# Designing a minibinder against ribosome-binding factor A

The target was ribosome-binding factor A from an unclassified Elusimicrobiota bacterium; proteins of this family help the small ribosomal subunit mature. Its site comprised a strand edge, the adjoining loops and flanking helices.

Target sequence: MSELRAVRISDILRKKIFEIFTRYLRDDMGFTTITEIKLTPDMRCATVFYSVLGTEEDKKKTSKVLYEARPFINSQIGRTLHIKFPPVVRFEYDDTPERATKVLELLNQIEEEKLEHTPELPEEPRRNKKRSKKSKK

Starting binder, 76 residues: MSEEIREVYILAAKLVYFAMKKYGVSSAFLNLLVDSDGNYDFGFRVKGDDEEAKRKLRREIRRIKRAAEREIKRLQ

Modelled complex:
């Protein structure tokens, strides 16, 4: 029974945390991915494992944003889960993404799709992209 | 989630990051979702004001997602 309940709560947490990251958190975080969410058997604690692709500065910045956002995040979880003792969320960095062992196979598959498409070929990028990432928005 | 599946997800995230730089998109999220049946699905959201750049990036992300899902299927 409690394992089935824990699985349901974990699924809800994944969805809600993704929503919070995309709608409410400041955009000067690094490129952040959630790699895993672990819920304790008593459902009192949820550990969100995350990784940041970027510099050490990006990692530190992201860690501070997540720490400051914890009260807001836990409030949102409480509103979504209508249970007496919703889990308290904490964050832990996951350094697993620094390993890259299957890049070549993924690249080969993408390259095959690209060749089949054979766009209009002039990969010459004409530069019509104006060179602006638009730092001036 | 097995170690190999996690590695595929991580590689997919790296490829998304490189695609973001290629198209000049600075904000995106990628998340690996696992449903109650154990099936894997990739969630992503692209942010920004340049609609054409976002379209190109989403197209690339879909290619990356398909490749990652095929690889995950092979590992199962």
């Amino acid at each position: 029974m409690s394992e089935l309940r824990a699985v349901r709560i974990s699924d809800i947490l994944r969805k809600k945390i993704f929503e919070i990251f995309t709608r409410y958190l400041r955009d000067d975080m690094g490129f952040t991915t959630i790699t895993e969410i672990k819920l304790t058997p008593d459902m009192r604690c949820a550990t969100v494992f995350y990784s940041v692709l970027g510099t050490e500065e990006d990692k530190k910045k992201t860690s501070k944003v997540l720490y400051e956002a914890r009260p807001f995040i836990n409030s949102q979880i409480g509103r979504t889960l209508h249970i007496k003792f919703p889990p308290v969320v904490r964050f832990e960095y996951d350094d697993t993404p620094e390993r890259a062992t299957k890049v070549l196979e993924l690249l080969n598959q993408i390259e095959e799709e690209k060749l089949e498409h054979t766009p209009e070929l002039p990969e010459e990028p004409r530069r019509n992209k104006k060179r602006s990432k638009k730092s001036k928005k | 989630m097995s170690e190999e599946i996690r590695e595929v997800y991580i590689l997919a995230a790296k490829l998304v990051y490189f695609a973001m730089k290629k198209y000049g998109v600075s904000s995106a999220f990628l998340n690996l979702l696992v449903d109650s049946d154990g099936n894997y699905d990739f969630g992503f959201r692209v942010k920004g004001d340049d609609e054409e750049a976002k379209r190109k990036l989403r197209r690339e992300i879909r290619r990356i997602k398909r490749a990652a899902e095929r690889e995950i299927k092979r590992l199962q």

All structures and binding effects described here were computed, not measured. Each trial mutated the best design so far, called the template. Target residues are always labelled as such; all others belong to the binder.

## 1. Leu30 to Ile

Carrying Leu30 to Ile, the binder was predicted to bind like the template, which was kept. Both side chains, on the first strand, lay against target Phe31. The pose shifted, adding a backbone hydrogen bond to target Thr33 but losing contacts with target Thr22.

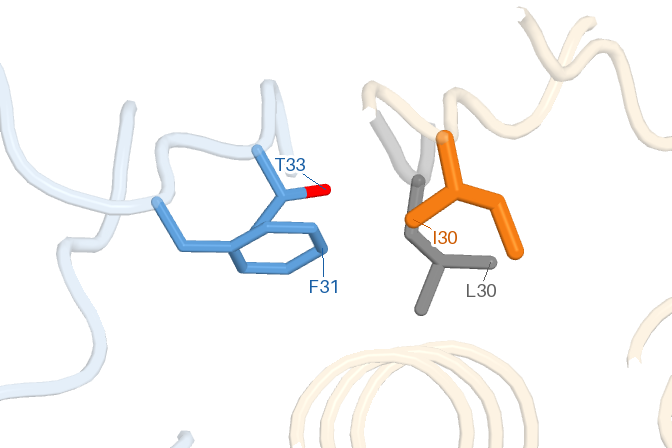
Leu30 (gray, old) to Ile (orange, new), with target Phe31 and Thr33 in blue. Here and below, any dashes link polar atoms that lie close in one sampled model; the text counts only contacts that most of the models share.

## 2. Lys14 to Val

The predicted consequence of Lys14 to Val was greatly strengthened binding. Lysine, on the first helix, had rested on target Leu53; in a shifted pose, valine met target Pro97, Thr101 and Leu104. Ala13 also reached target Phe31, and Tyr17 reached target Thr101. A compact nonpolar side chain probably let the helix settle where a long, charged one could not. This variant became the template.

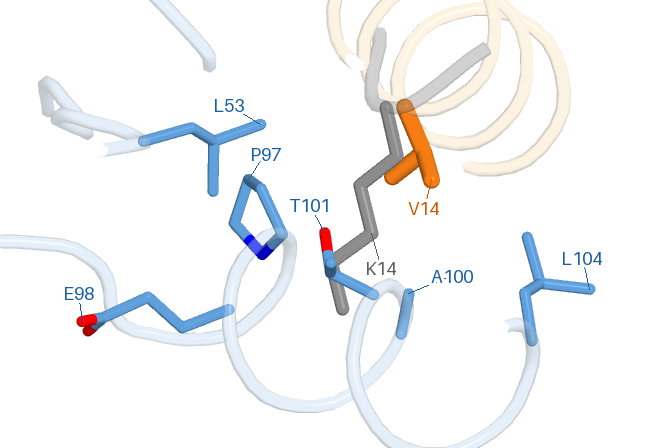
Lys14 to Val, with target Leu53, Pro97, Thr101 and Leu104.

## 3. Ser27 to Ile, Phe29 to Leu, Leu32 to Gly

Consider Ser27 to Ile, Phe29 to Leu and Leu32 to Gly together: predicted affinity fell below the template's. Loop residue 27 lost its hydrogen bond to target Asp28. On the first strand, leucine failed to reproduce the ring's packing against target Phe21, Thr32 and Ile34, while position 32 still only grazed target Phe18. No single mutation could be blamed.

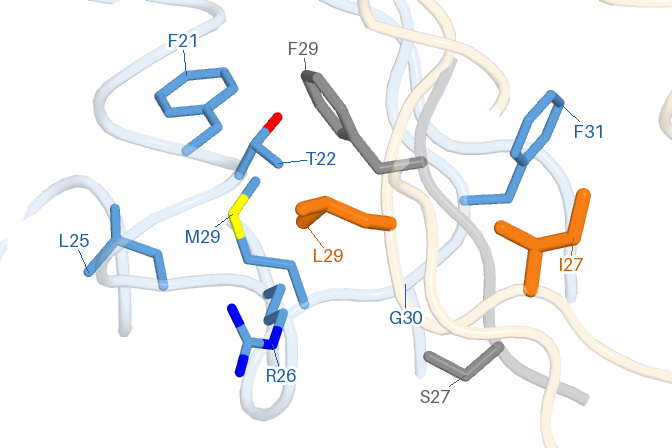
Phe29 to Leu and Ser27 to Ile, with target Phe21, Leu25, Gly30 and Phe31.

## 4. Ser26 to Lys

For Ser26 to Lys, the computed verdict was inconsequential, and the template stayed. Either loop residue merely brushed target Gly30 and Phe31.

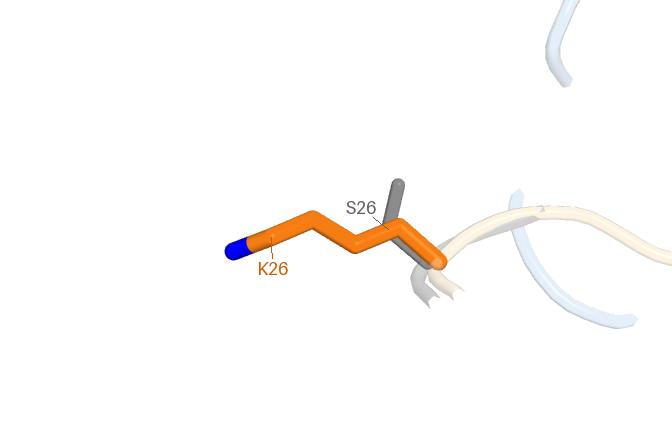
Ser26 to Lys, with no target residue near enough to draw.

## 5. Val14 to Arg

Benchmarked against the template, the Val14 to Arg variant ranked far lower for predicted binding. The pose shifted, and arginine left target Pro97, Thr101 and Leu104 for target Leu53, where lysine had sat. This supported the inference that long, positive side chains fitted poorly here.

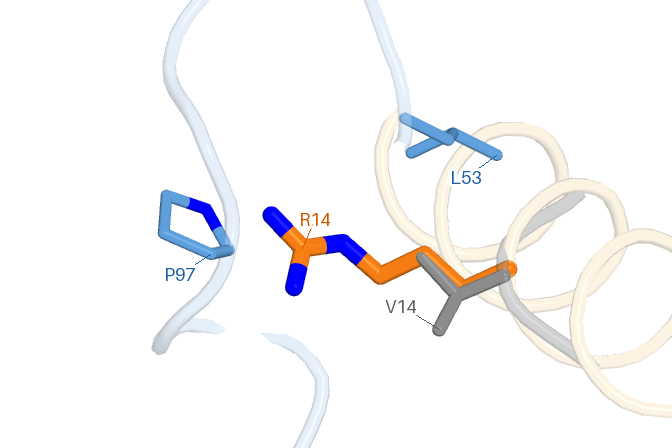
Val14 to Arg, with the old binder overlaid on the new pose, beside target Leu53 and Pro97.

## 6. Arg6 to Met, Phe18 to Glu, Leu32 to Ile

With Arg6 to Met, Phe18 to Glu and Leu32 to Ile, the binder was expected to bind like the template, which remained. The first helix lost salt bridges to target Glu36 and Asp94, and ring packing against target Thr101, Leu104 and Glu105. Position 32 stayed peripheral. New hydrogen bonds from Ser27 and Arg45 to the target backbone may have compensated.

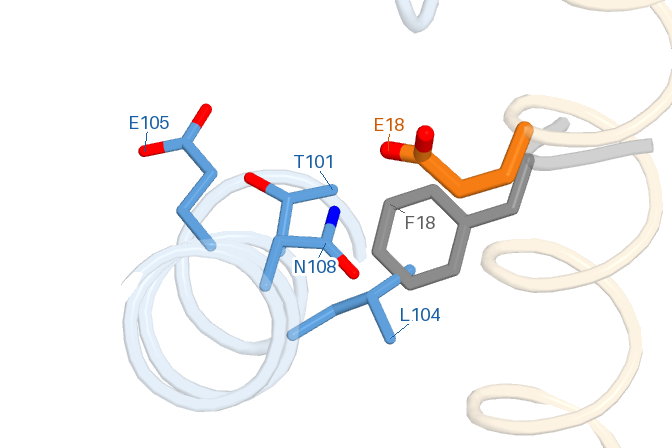
Phe18 to Glu, with target Thr101, Leu104, Glu105 and Asn108.

## 7. Phe18 to Leu, Met20 to Ala, Leu33 to Met

Together, Phe18 to Leu, Met20 to Ala and Leu33 to Met weakened modelled binding. On the first helix, position 18 retained only target Leu104, and position 20 let go of target Phe31. On the first strand, methionine lost leucine's close fit against target Arg14, Lys15 and Phe18. Any of these losses could have contributed.

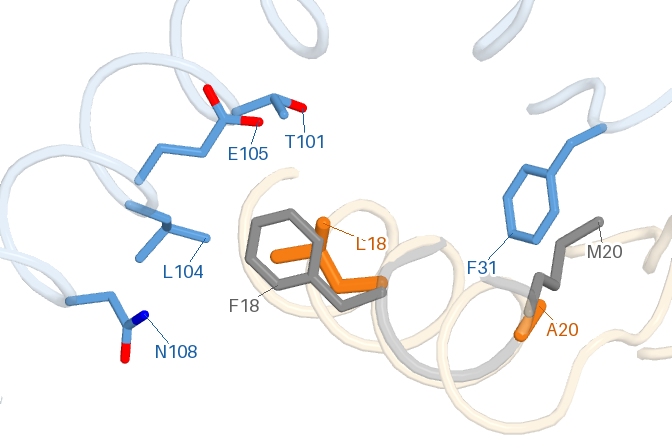
Phe18 to Leu and Met20 to Ala, with target Phe31, Thr101, Leu104 and Glu105.

## 8. Ala13 to His

Take Ala13 to His: relative to the template, predicted affinity was lowered. This helix position exchanged target Phe31 for target Thr33, which lost its hydrogen bonds with Tyr9 and Leu30. The ring probably crowded a tight space.

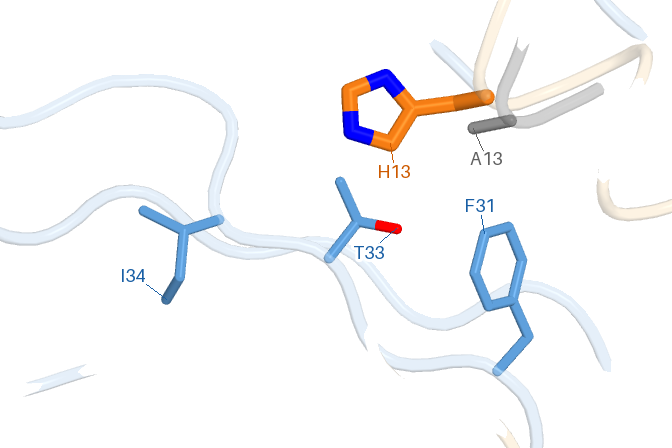
Ala13 to His, with target Phe31, Thr33 and Ile34.

## 9. Ala13 to Pro

Ala13 to Pro was judged detrimental in the predictions. Proline likewise met target Thr33 instead of target Phe31, and hydrogen bonds from Tyr9 and Ala28 disappeared. Lacking a backbone amide hydrogen, proline may have distorted the helix.

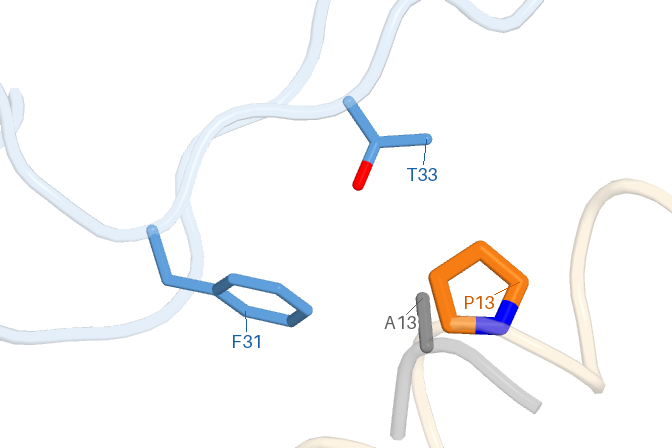
Ala13 to Pro, with target Phe31 and Thr33.

## 10. Arg6 to Lys, Ile10 to Tyr, Leu33 to Ile

Against the template, the variant combining Arg6 to Lys, Ile10 to Tyr and Leu33 to Ile ranked lower for computed binding. Lysine kept the salt bridge to target Glu36 but not target Asp94. One helical turn along, tyrosine added target Thr35 to existing contacts with target Thr96 and Pro97. Position 33 lost steady contact, perhaps because isoleucine branches nearer the backbone, but its share of the outcome was not isolated.

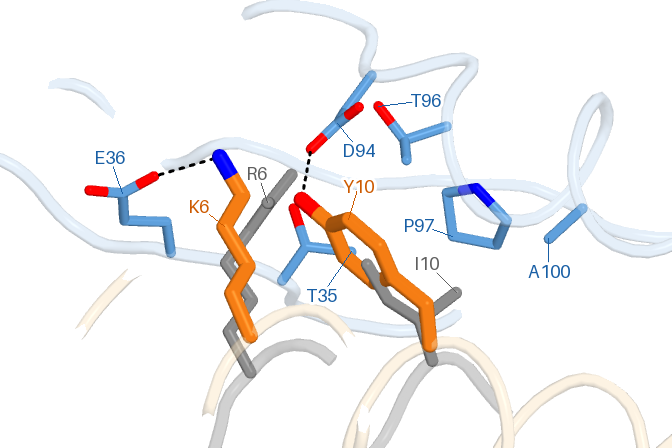
Ile10 to Tyr and Arg6 to Lys, with target Thr35, Glu36, Asp94, Thr96 and Pro97.

## 11. Ser26 to Lys, Asp41 to Tyr, Gly43 to Asn

Carrying Ser26 to Lys, Asp41 to Tyr and Gly43 to Asn, the binder was predicted to bind better than the template. Second-strand positions 41 and 43 had scarcely reached target Phe18; now both pressed against it. Since Lys26 alone had made little difference, covering this aromatic ring was the likelier explanation, though neither strand mutation could be credited separately. All three were carried forward.

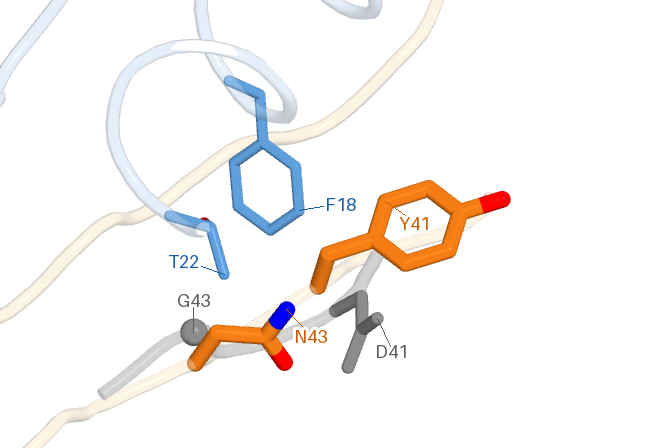
Asp41 to Tyr and Gly43 to Asn, with target Phe18 and Thr22.

## 12. Met20 to Ala

The modelled consequence of Met20 to Ala alone was weakened binding. Methionine had lain against target Phe31, whereas alanine made no lasting contact, suggesting that this position needed nonpolar reach.

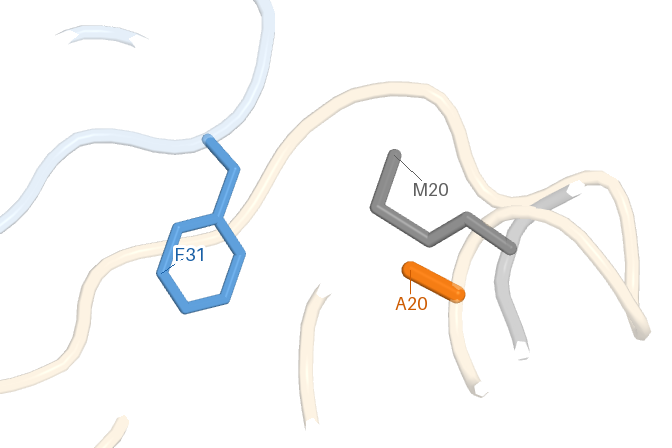
Met20 to Ala, with target Phe31.

## 13. Arg45 to Gln

Consider Arg45 to Gln, which lowered predicted affinity. From the second strand, arginine had hydrogen-bonded to the backbone of target Thr22 and Leu25. Glutamine only skimmed target Thr22, probably being too short to replace those bonds.

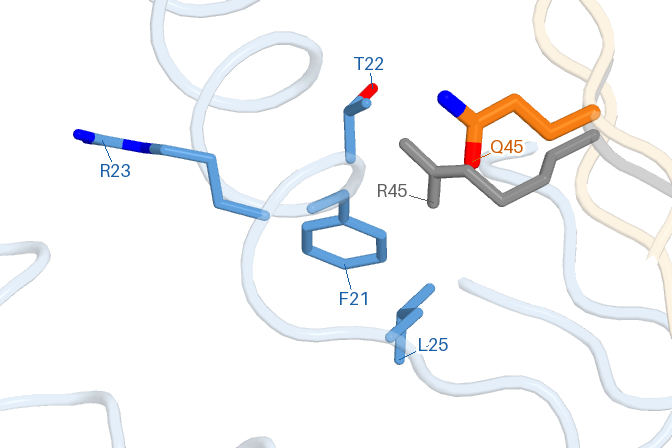
Arg45 to Gln, with target Phe21, Thr22, Arg23 and Leu25.

## 14. Val16 to Ile

For Val16 to Ile, the computed verdict was beneficial. Both residues contacted target Phe31 from the first helix, and Tyr9 gained packing against target Ile34. The extra carbon plausibly filled the space beside the target's ring more fully. This variant became the template.

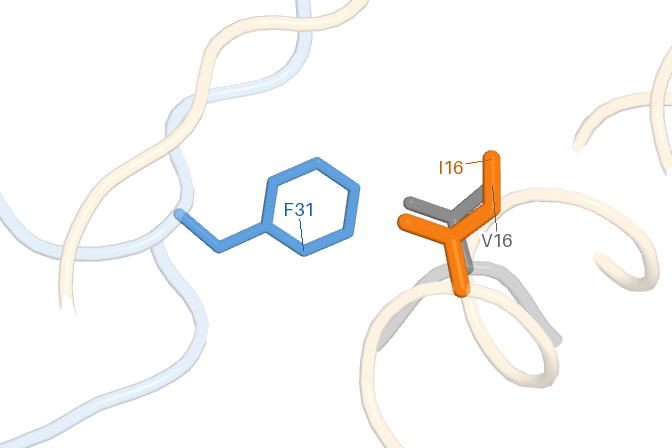
Val16 to Ile, with target Phe31.

## 15. Asn31 to Glu

Compared with the template, Asn31 to Glu ranked lower for predicted binding. This first-strand position kept target Phe18 but traded target Ile34 for target Arg14. Placing a charge beside nonpolar surface may have been costly, especially as no salt bridge formed.

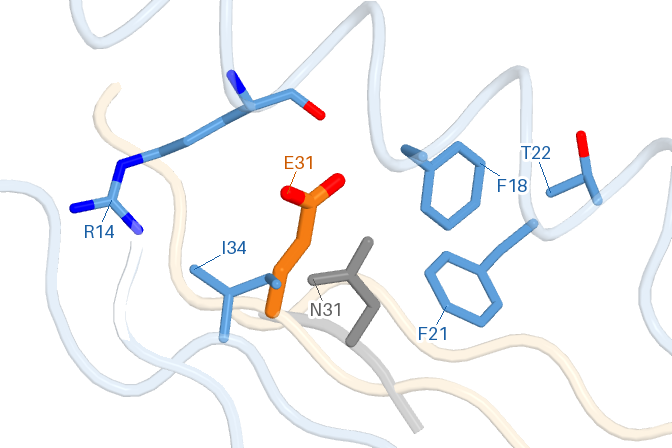
Asn31 to Glu, with target Arg14, Phe18 and Ile34.

## 16. Lys26 to Leu

With Lys26 to Leu, the binder was expected to bind far worse than the template. Lysine had grazed target Gly30 and Phe31, and leucine grazed just the former. These contacts did not explain so large a drop.

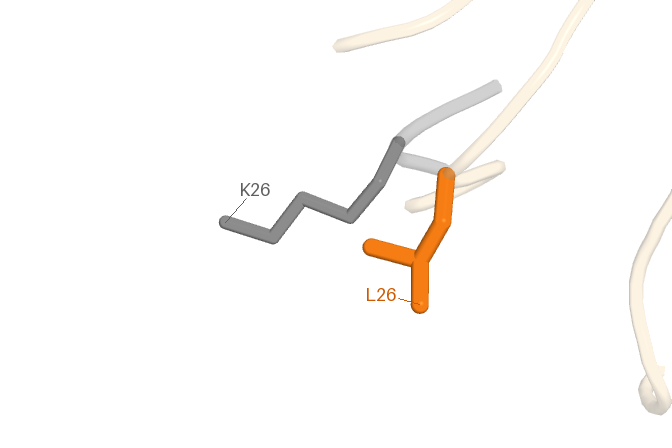
Lys26 to Leu, with no target residue close enough to show.

## 17. Ser27 to His

The predicted result of Ser27 to His was weakened binding. Histidine preserved serine's contact with target Asp28 and its hydrogen bond to the backbone of target Gly30. However, Phe29 changed packing partners and Leu33 lost target Phe18, suggesting that bulk in the loop disturbed the following strand.

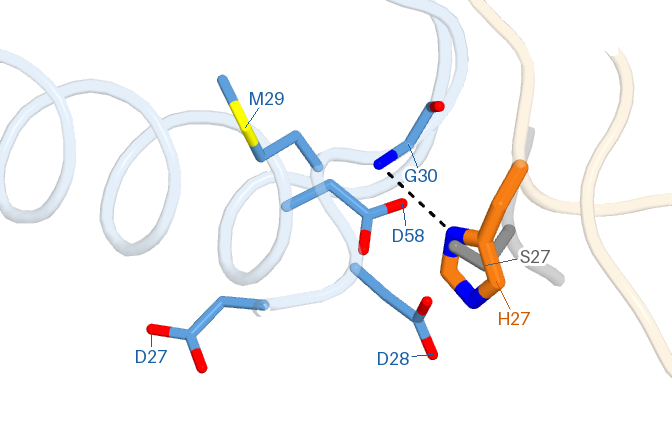
Ser27 to His, with target Asp27, Asp28, Met29 and Gly30.

## What the target wants from a binder

The best design, from trial 14, combined Lys14 to Val, Val16 to Ile, Ser26 to Lys, Asp41 to Tyr and Gly43 to Asn. It was predicted to bind far better than the start, with a confidently modelled interface.

Final sequence: MSEEIREVYILAAVLIYFAMKKYGVKSAFLNLLVDSDGNYYFNFRVKGDDEEAKRKLRREIRRIKRAAEREIKRLQ

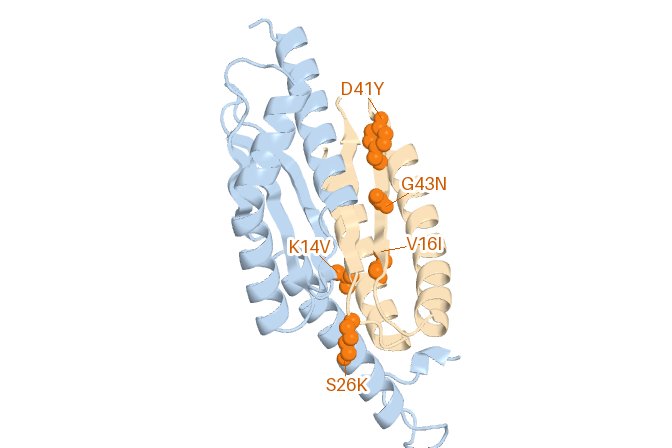
The final complex, with the target pale blue, the binder pale orange and side chains differing from the start as orange spheres.

On the first helix, the predictions favored compact, nonpolar Val14 against target Ala100, Thr101 and Leu104, with small Ala13 and larger, hydrophobic Ile16 and Met20 around target Phe31. Positions 6 and 18 tolerated substitution in one combination.

In the favored sheet arrangement, the backbones of Ala28 and Leu30 paired with target Gly30, Thr32 and Ile34. Neutral Asn31 lay against target Phe18, and the long hydrogen-bond donor Arg45 reached the target backbone. Aromatic Phe29 also appeared useful, as did Leu33, Tyr41 and Asn43 around target Phe18, although these were tested only in combinations.

The predictions argued against long, positive residues at 14, histidine or proline at 13, shortened side chains at 20 or 45, and glutamate at 31. In the loop, they favored small Ser27 and a polar residue rather than leucine at 26.